Engineer: What surface does this nanobody cover? The target is a calcineurin-like phosphoesterase domain-containing protein from Chloroflexota.

Target sequence: MRHLIISDIHANLVALETVLEQAKQYGYDDVWCLGDIVGYGPNPNECVELVREHAVYSLAGNHDWAALGRIDISDFNPDARYAVEWTRAQLTPESVEYLQSLPPRIDDVADVFTLAHGSPRHPVWEYIIYPATAAENFEHFDTPFCLVGHTHQPVIFRKDPDDDYVQALLPALQQPLPIASAAKQGVRLIINPGSVGQPRDGDARSSFVIYDDETGALTYYRLPYNIGETQSRMQAAGLPERLIMRLEFGW

Starting nanobody: QVQLVESGGGLVQPGGSLRLSCAASGFTFSDYEMNWYRQVPGQGLEWVTSIISPRHILYADSVKGRFTVSRDNPKSTVSLQMNSLKPEDTGVYYCMAESLRIFIIIHWGQGTQVTVSS

The predicted pose of the binder on its target:
Amino acid sequence: MRHLIISDIHANLVALETVLEQAKQYGYDDVWCLGDIVGYGPNPNECVELVREHAVYSLAGNHDWAALGRIDISDFNPDARYAVEWTRAQLTPESVEYLQSLPPRIDDVADVFTLAHGSPRHPVWEYIIYPATAAENFEHFDTPFCLVGHTHQPVIFRKDPDDDYVQALLPALQQPLPIASAAKQGVRLIINPGSVGQPRDGDARSSFVIYDDETGALTYYRLPYNIGETQSRMQAAGLPERLIMRLEFGW
Amino acid sequence: QVQLVESGGGLVQPGGSLRLSCAASGFTFSDYEMNWYRQVPGQGLEWVTSIISPRHILYADSVKGRFTVSRDNPKSTVSLQMNSLKPEDTGVYYCMAESLRIFIIIHWGQGTQVTVSS
């Protein structure tokens, strides 16, 4: 089976619909969602419904918890705080029920993955940005691989057996990585697919991965979407102008 | 100790100009997005502009074409040149630094008053 792995959708329905439709050209059989389905964007309920319909695994992220009122948002920047409060006002009872059902972490997915939004150590909050933070997290999951989101930046952190050094790798697009073969040699990975709805690596295209469990290969993809349509919807909803304008730059 | 200090505010007539400056210390300046917000009397906090680099600058529609933001990473300063000022631009202008890596790390200045009045 081929698994489409997405994260950090952030209520960007245009981006989510584009990925679900256009990733068919690469082939996938099901969807895994690493959380932050809502927050920032203009279509929270529609994104919740699509994830509920398509994802066989789904996590809660910090913005999903924020939208449920489960975490203190006083430290969010003014734009993020406004967007969370707006999202809370928009959520239907059905969306709330689905988001409430989501775990912060799932172990032993396809026998080789642990899923967490931020990190296996702190599933909702921790950012794995640096090799040192990744190194500390390898002790907090038992599978060869951990999938994380939260940073909105595609990256692989690699730990070789008997080596304390953790390497950060910038994935080549559309080149299959033989991760199952590497795992048989004792390699462990923390893998971030980047963001569907709010890329923050300087590339505005939606980021995602596909894992093929027959070949054991993981492949990174980027797809353009109609950013202007998302921006128009955010403007019509009265969402903060900073959040609208940053989309076209991948900030 | 993290510090952001705004300066350059004052009273100016409509159509006039002011240059605001924000001096930063206590953090690695180049790792941060620098922002200007303003508190308009009787309204909430309003985003004005963001800068990461000379090639990555955003302006609110209300100020585009009139305001110019720049940053000097060696001097750890961000500047806001405000031209063609309107009474609507009156407010307290705040400098804000947000980590490019950890989105909840933000620092605020204390603000500088800008008053546009005839």

Analyst: It covers a patch of helices and loops. The binder's framework and CDR2 lie against the target's Glu241, Arg242, Met245, Arg246, Phe249 and Trp251, while CDR3 reaches the loops bearing Asn77, Tyr127 and His152. Numbering is sequential along each chain, with no antibody scheme. All structures and binding effects here are computed, not measured.

Engineer: For the first round, can I order I104D without expecting to lose binding?

Analyst: Yes, binding is predicted to improve. The binder's Ile104, in CDR3, only grazes the target's Asp75 and Tyr127, whereas aspartate hydrogen-bonds to Tyr127. A polar partner probably suits this spot better than a loosely seated hydrocarbon. The edit carries forward.

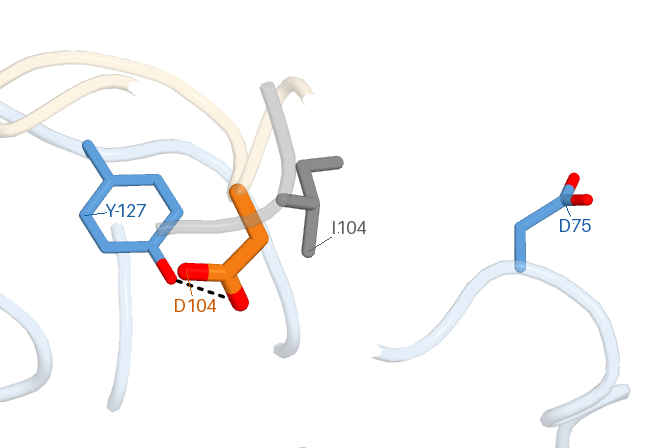
I104D near the target's Asp75 and Tyr127, with the old side chain gray, the new one orange and target residues blue. In every panel, a dashed line is a polar contact in that particular model; the text counts only contacts that most of the models share.

Engineer: Does S50T+Y59R+D104R reduce predicted binding?

Analyst: Yes, sharply, so we keep the I104D design. The binder's Ser50 and Tyr59, in CDR2, had only marginal contacts, and Asp104 had its bond to the target's Tyr127. The variant has no reliable pose to inspect. Swapping that aspartate for a long, positive arginine could be costly, but the three edits cannot be separated.

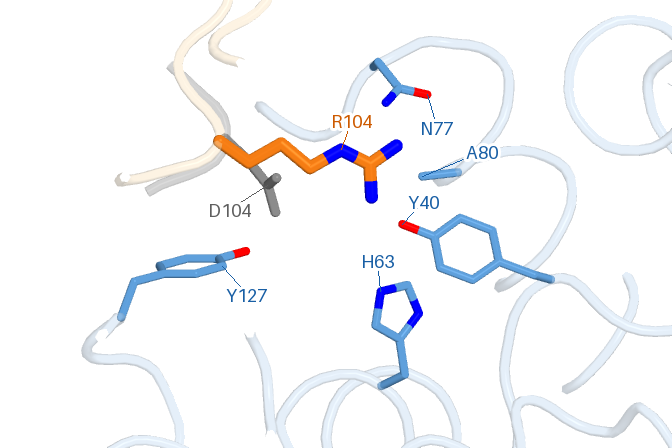
D104R, laid onto the earlier pose, near the target's Tyr40, His63, Asn77, Ala80 and Tyr127.

Engineer: Does F103Y lower the modelled affinity?

Analyst: No, it stays about the same. In CDR3, Phe103 rests on the target's Tyr127. Tyrosine keeps that contact, adds Thr151 and Arg200, and hydrogen-bonds to Gln153. The extra contacts bring no clear predicted gain, so phenylalanine stays.

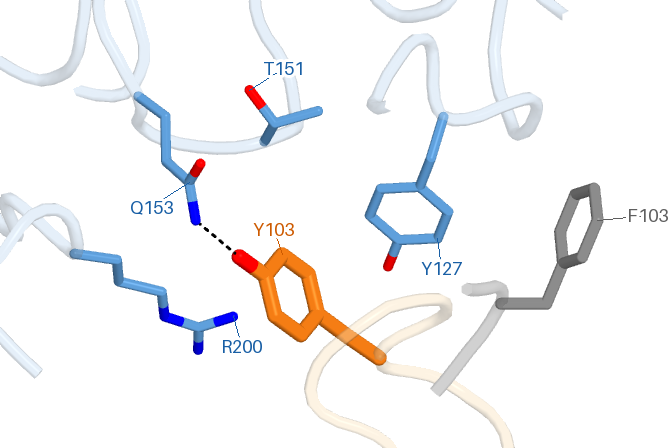
F103Y near the target's Tyr127, Thr151, Gln153 and Arg200, with the old binder laid onto the new pose.

Engineer: If we make F103W, do we lose affinity?

Analyst: No, predicted affinity is kept, though without a gain to carry forward. The larger ring lies against the target's Arg200 instead of Tyr127. This site seems to accommodate different aromatic side chains.

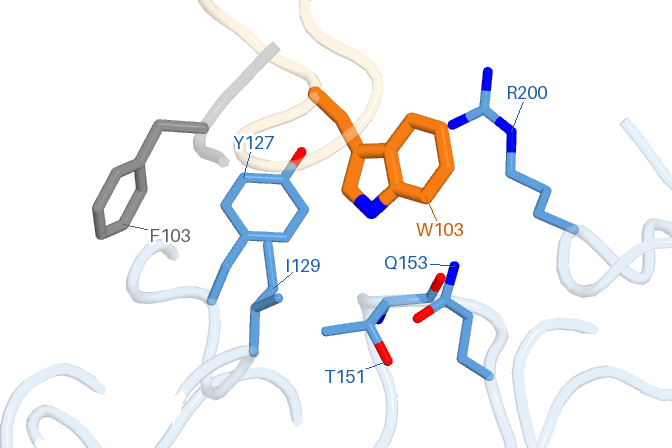
F103W near the target's Tyr127, Ile129, Thr151, Gln153 and Arg200, with the old binder laid onto the new pose.

Engineer: Is E98P predicted to be stronger or weaker than the best design so far?

Analyst: Much weaker, so we drop it. Glu98, in CDR3, nestles against and hydrogen-bonds to the target's Asn77, and forms a salt bridge with Arg242. Proline merely brushes Arg242, and the binder's Tyr37 loses its own bond to that arginine. Losing the charge probably hurts, and proline may also distort the backbone.

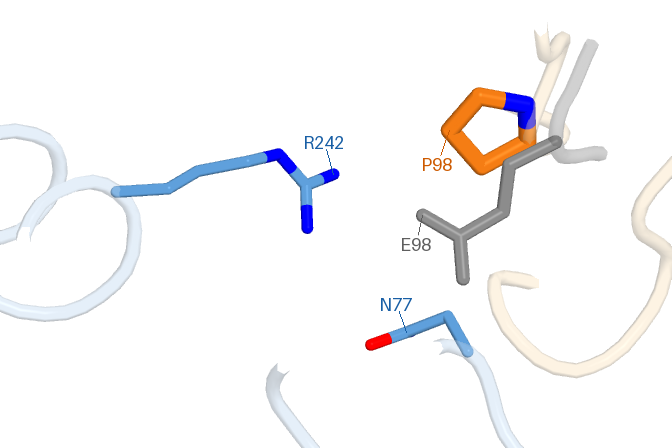
E98P beside the target's Asn77 and Arg242.

Engineer: Against the best design so far, does Y59F improve binding?

Analyst: No, predicted binding is on a par, and tyrosine stays. Either ring at this CDR2 position only skims the target's Met245, so the hydroxyl appears to contribute little.

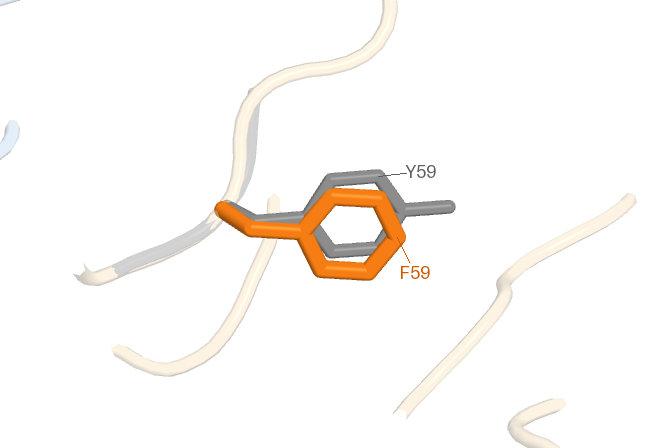
Y59F, with no target residue close enough to be drawn.

Engineer: Can I order L58I+E98D+I102L without risking binding?

Analyst: No, binding is expected to drop, so none of these carries forward. In CDR2, Ile58 keeps leucine's contacts with the target's Met245, Phe249 and Trp251 but misses Arg246. Asp98 keeps the Arg242 salt bridge but lets go of Asn77. In CDR3, Leu102 sits more firmly on Tyr127 and Ile129 than isoleucine did. This round cannot assign the loss to one edit.

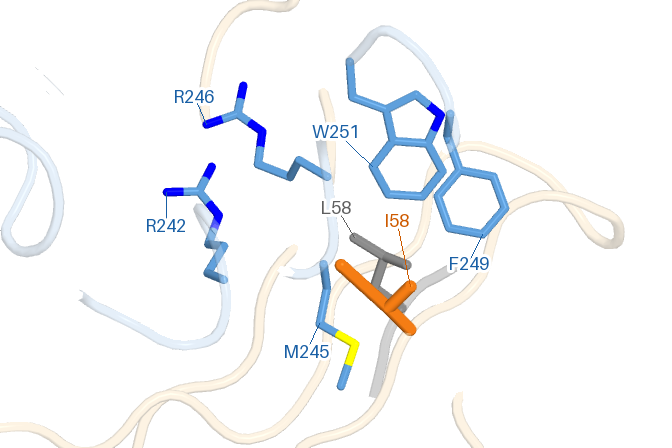
L58I near the target's Arg242, Met245, Arg246, Phe249 and Trp251.

Engineer: Does E98D alone reduce binding?

Analyst: Yes, it is predicted to, so glutamate stays. Aspartate keeps both the bond to the target's Asn77 and the Arg242 salt bridge, but no longer packs against Asn77. Charge alone seems insufficient, and glutamate's extra methylene probably helps it span both partners. This edit could account for the previous round's loss.

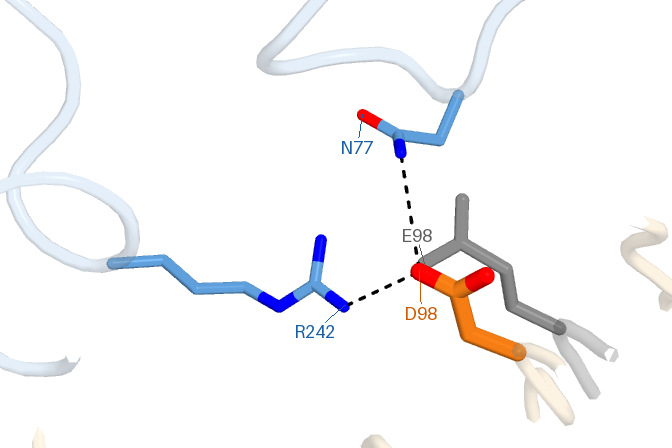
E98D beside the target's Asn77 and Arg242.

Engineer: Does S50P reduce the binder's affinity?

Analyst: Yes, the predicted loss is large, and we keep serine. Ser50 only lightly touches the target's Arg242 and Trp251. Proline makes no consistent contact, and the binder's Leu58 comes away from Arg246. Such faint contacts hardly explain the loss, but proline lacks a backbone NH and may disturb the strand supporting CDR2.

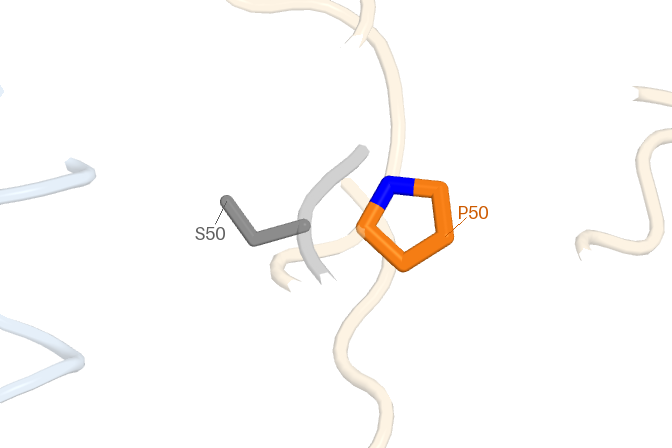
S50P, with the old binder laid onto the new pose and no target residue close enough to be drawn.

Engineer: If we make I106F, do we lose affinity?

Analyst: No, modelled affinity holds. Ile106, in CDR3, lies against the target's Asn77, and phenylalanine extends that contact to Asp75 and Phe76. The added bulk seems tolerated but unrewarded, so it is not adopted.

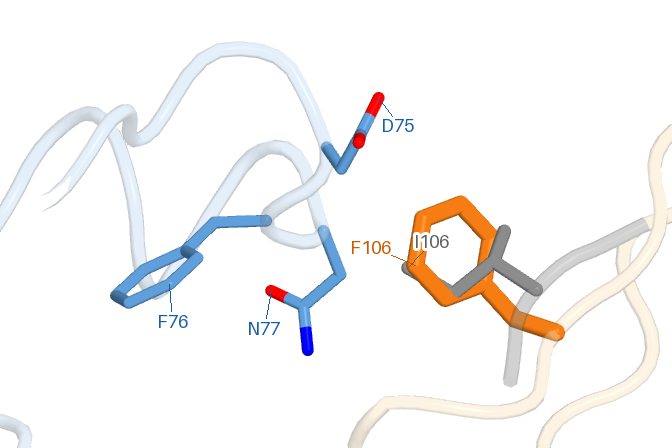
I106F beside the target's Asp75, Phe76 and Asn77.

Engineer: Is R101V stronger or weaker than the best design so far?

Analyst: Neither; it is predicted to bind equivalently. Arg101, in CDR3, leans on the target's Tyr130, and valine touches both Ile129 and Tyr130. Nonpolar contact seems to be enough here without the positive charge. Arginine stays, and I104D is still our only retained edit.

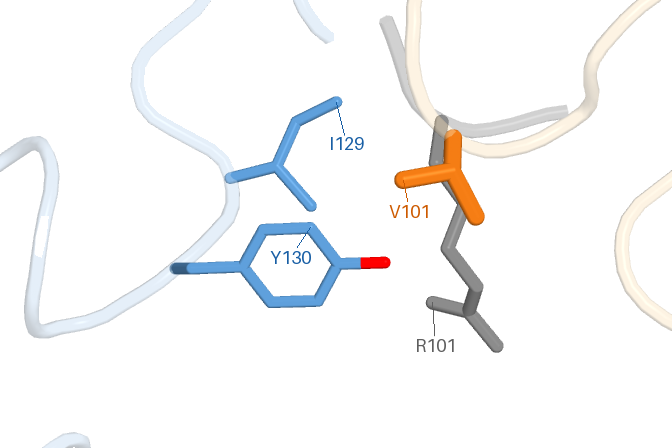
R101V beside the target's Ile129 and Tyr130.

Engineer: Does L58I+I102M+I106S improve on the best design so far?

Analyst: Yes, predicted binding improves, and all three carry forward. Ile58 keeps leucine's contacts with the target's Met245, Arg246, Phe249 and Trp251. Flexible Met102 settles onto Tyr127 and Ile129, which isoleucine only grazed, and the smaller Ser106 still touches Asn77. Elsewhere, the binder's Asp104 gains hydrogen bonds to the target's Tyr40 and His63, while the binder's Tyr37 gains packing on Asp79 and loses its bond to Arg242. CDR3 may be seating better, but no single edit can take the credit.

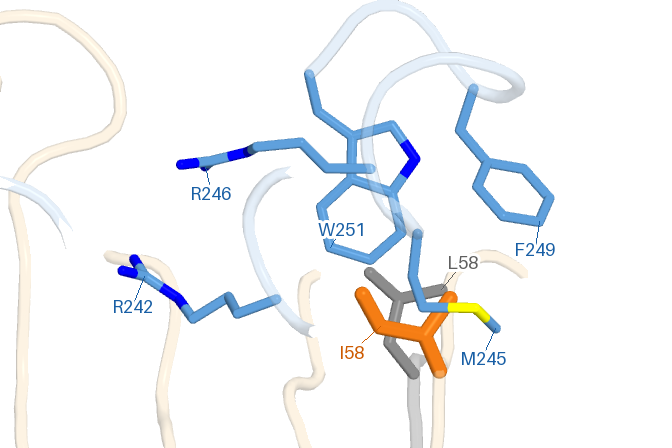
L58I among the target's Arg242, Met245, Arg246, Phe249 and Trp251.

Engineer: Can I order E98D+R101K+D104T on that design and expect binding to hold?

Analyst: No, the prediction is weaker binding, so we discard them. Asp98 keeps the salt bridge to the target's Arg242 but loses the Asn77 bond. Lys101 stays on Ile129 without arginine's bond to Gln153. Asp104 was bonded to Tyr40, His63 and, through backbone, Asn77, whereas threonine makes only glancing contacts. The binder's Phe103 also leaves His152. Several polar links go at once, and E98D was already unfavorable alone, so the shares are unclear.

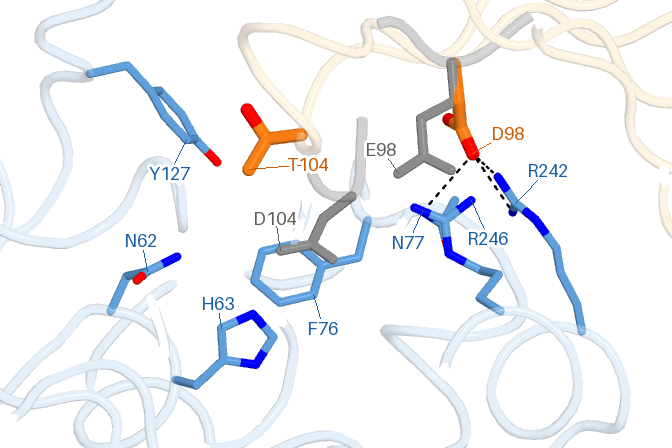
D104T and E98D near the target's Asn62, His63, Phe76, Asn77, Tyr127, Arg242 and Arg246.

Engineer: Does M96L reduce binding?

Analyst: Yes, in the prediction it does, so methionine stays. Met96, at the base of CDR3, hardly reaches the target's Asn77 and Arg242, while leucine packs against Pro78. The binder's Asp104 gains bonds to Asn62 and Tyr127 but loses its Ala80 contact and a backbone bond to Asn77. Branched leucine may shift the loop, though these mixed changes do not clearly explain the loss.

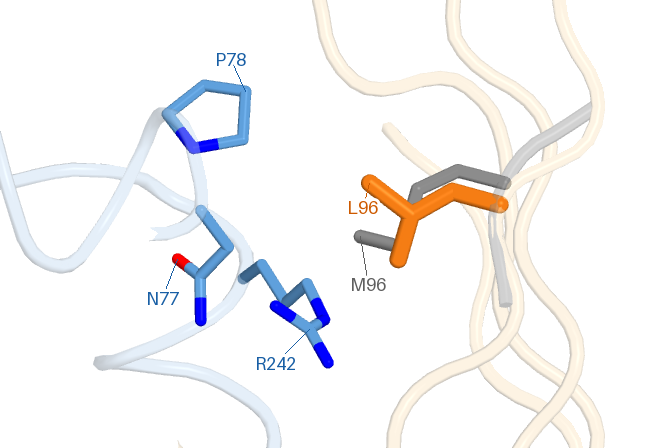
M96L near the target's Asn77, Pro78 and Arg242.

Engineer: Does S50K reduce the binder's affinity?

Analyst: Yes, predicted affinity falls steeply, and serine stays. Ser50 sits just within reach of the target's Arg242 and Trp251, and the lysine variant yields no dependable pose. A long, positive side chain may be crowded here and repelled by the arginine. Together with proline's result, this suggests a constrained position despite its faint contacts.

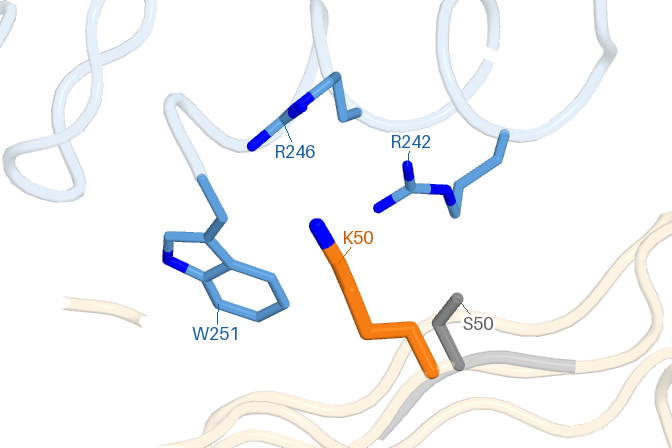
S50K near the target's Arg242, Arg246 and Trp251.

Engineer: If we make H56F, do we lose affinity?

Analyst: No, we are predicted to gain it, and the edit carries forward. His56, in CDR2, touches only the target's Trp251, while phenylalanine also reaches Arg246 and Phe249. A nonpolar ring probably suits this aromatic patch better, even though the binder's Ile58 gives up Trp251 and its Tyr37 stops packing on Asp79.

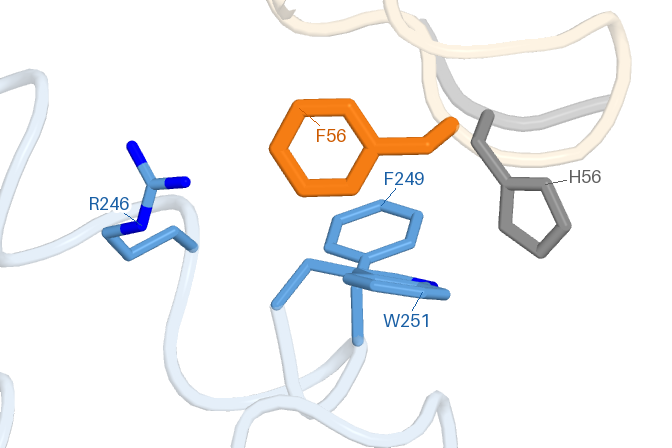
H56F beside the target's Arg246, Phe249 and Trp251.

Engineer: Is R101V+F103G+D104L stronger or weaker than the best design so far?

Analyst: Weaker, by prediction, so it is set aside. Val101 keeps arginine's contact with the target's Ile129. Gly103 gives up the ring's packing on Tyr127, Thr151, His152 and Arg200. Leu104 keeps Phe76 and a backbone bond to Asn77, but loses the bonds to Tyr40 and His63. Since R101V was neutral on an earlier design, the other two edits are the likelier causes, though neither is isolated.

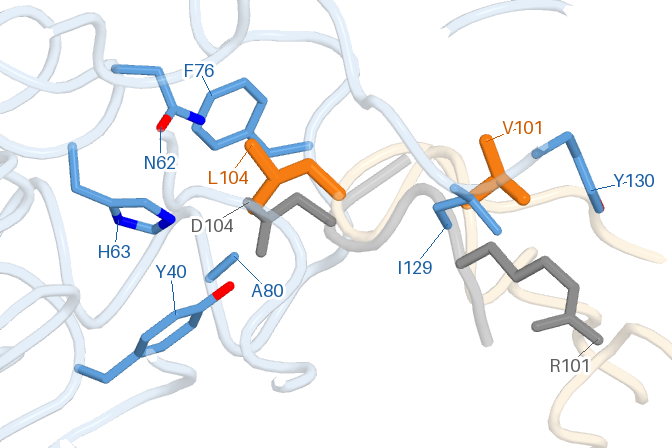
D104L and R101V near the target's Tyr40, Asn62, His63, Phe76, Ala80, Ile129 and Tyr130.

Engineer: Which design comes out best overall?

Analyst: The one carrying H56F+L58I+I102M+I104D+I106S. It is predicted to bind far better than the start, with a confidently modelled interface.

Final sequence: QVQLVESGGGLVQPGGSLRLSCAASGFTFSDYEMNWYRQVPGQGLEWVTSIISPRFIIYADSVKGRFTVSRDNPKSTVSLQMNSLKPEDTGVYYCMAESLRMFDISHWGQGTQVTVSS

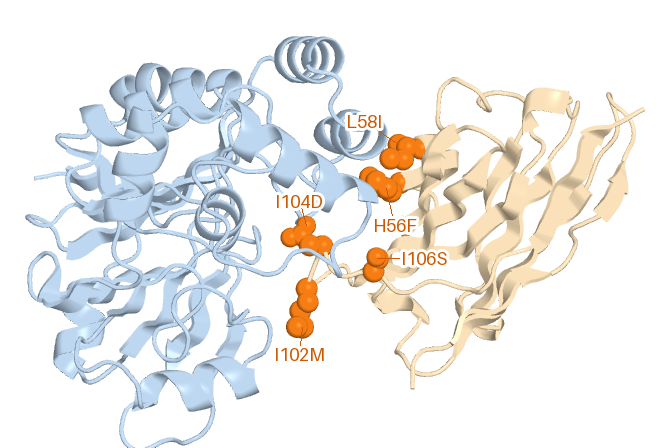
The whole final complex, with the target pale blue, the binder pale orange and side chains that differ from the start as orange spheres.

Engineer: What does this target want from a binder?

Analyst: The predictions favor acidic anchors flanked by nonpolar packing. The binder's Glu98 links the target's Asn77 and Arg242, and its Asp104 bonds to Tyr40 and His63. Binder residues Glu33 and Asn35 also engage Arg242, while Tyr37, Leu45 and Trp108 cover Pro78 and Trp47 lies on Met245, though none of these is varied here.

On the binder, they also favor phenylalanine at 56 and an aliphatic side chain at 58 against the target's Met245, Phe249 and Trp251 patch, plus an aromatic ring at 103. Met102 and Ser106 are supported only as part of a combination. Positions 59, 101 and 106 appear tolerant. The predictions argue against shortening Glu98 or making it proline, putting proline or lysine at 50, placing leucine at 96, and combinations that remove Asp104.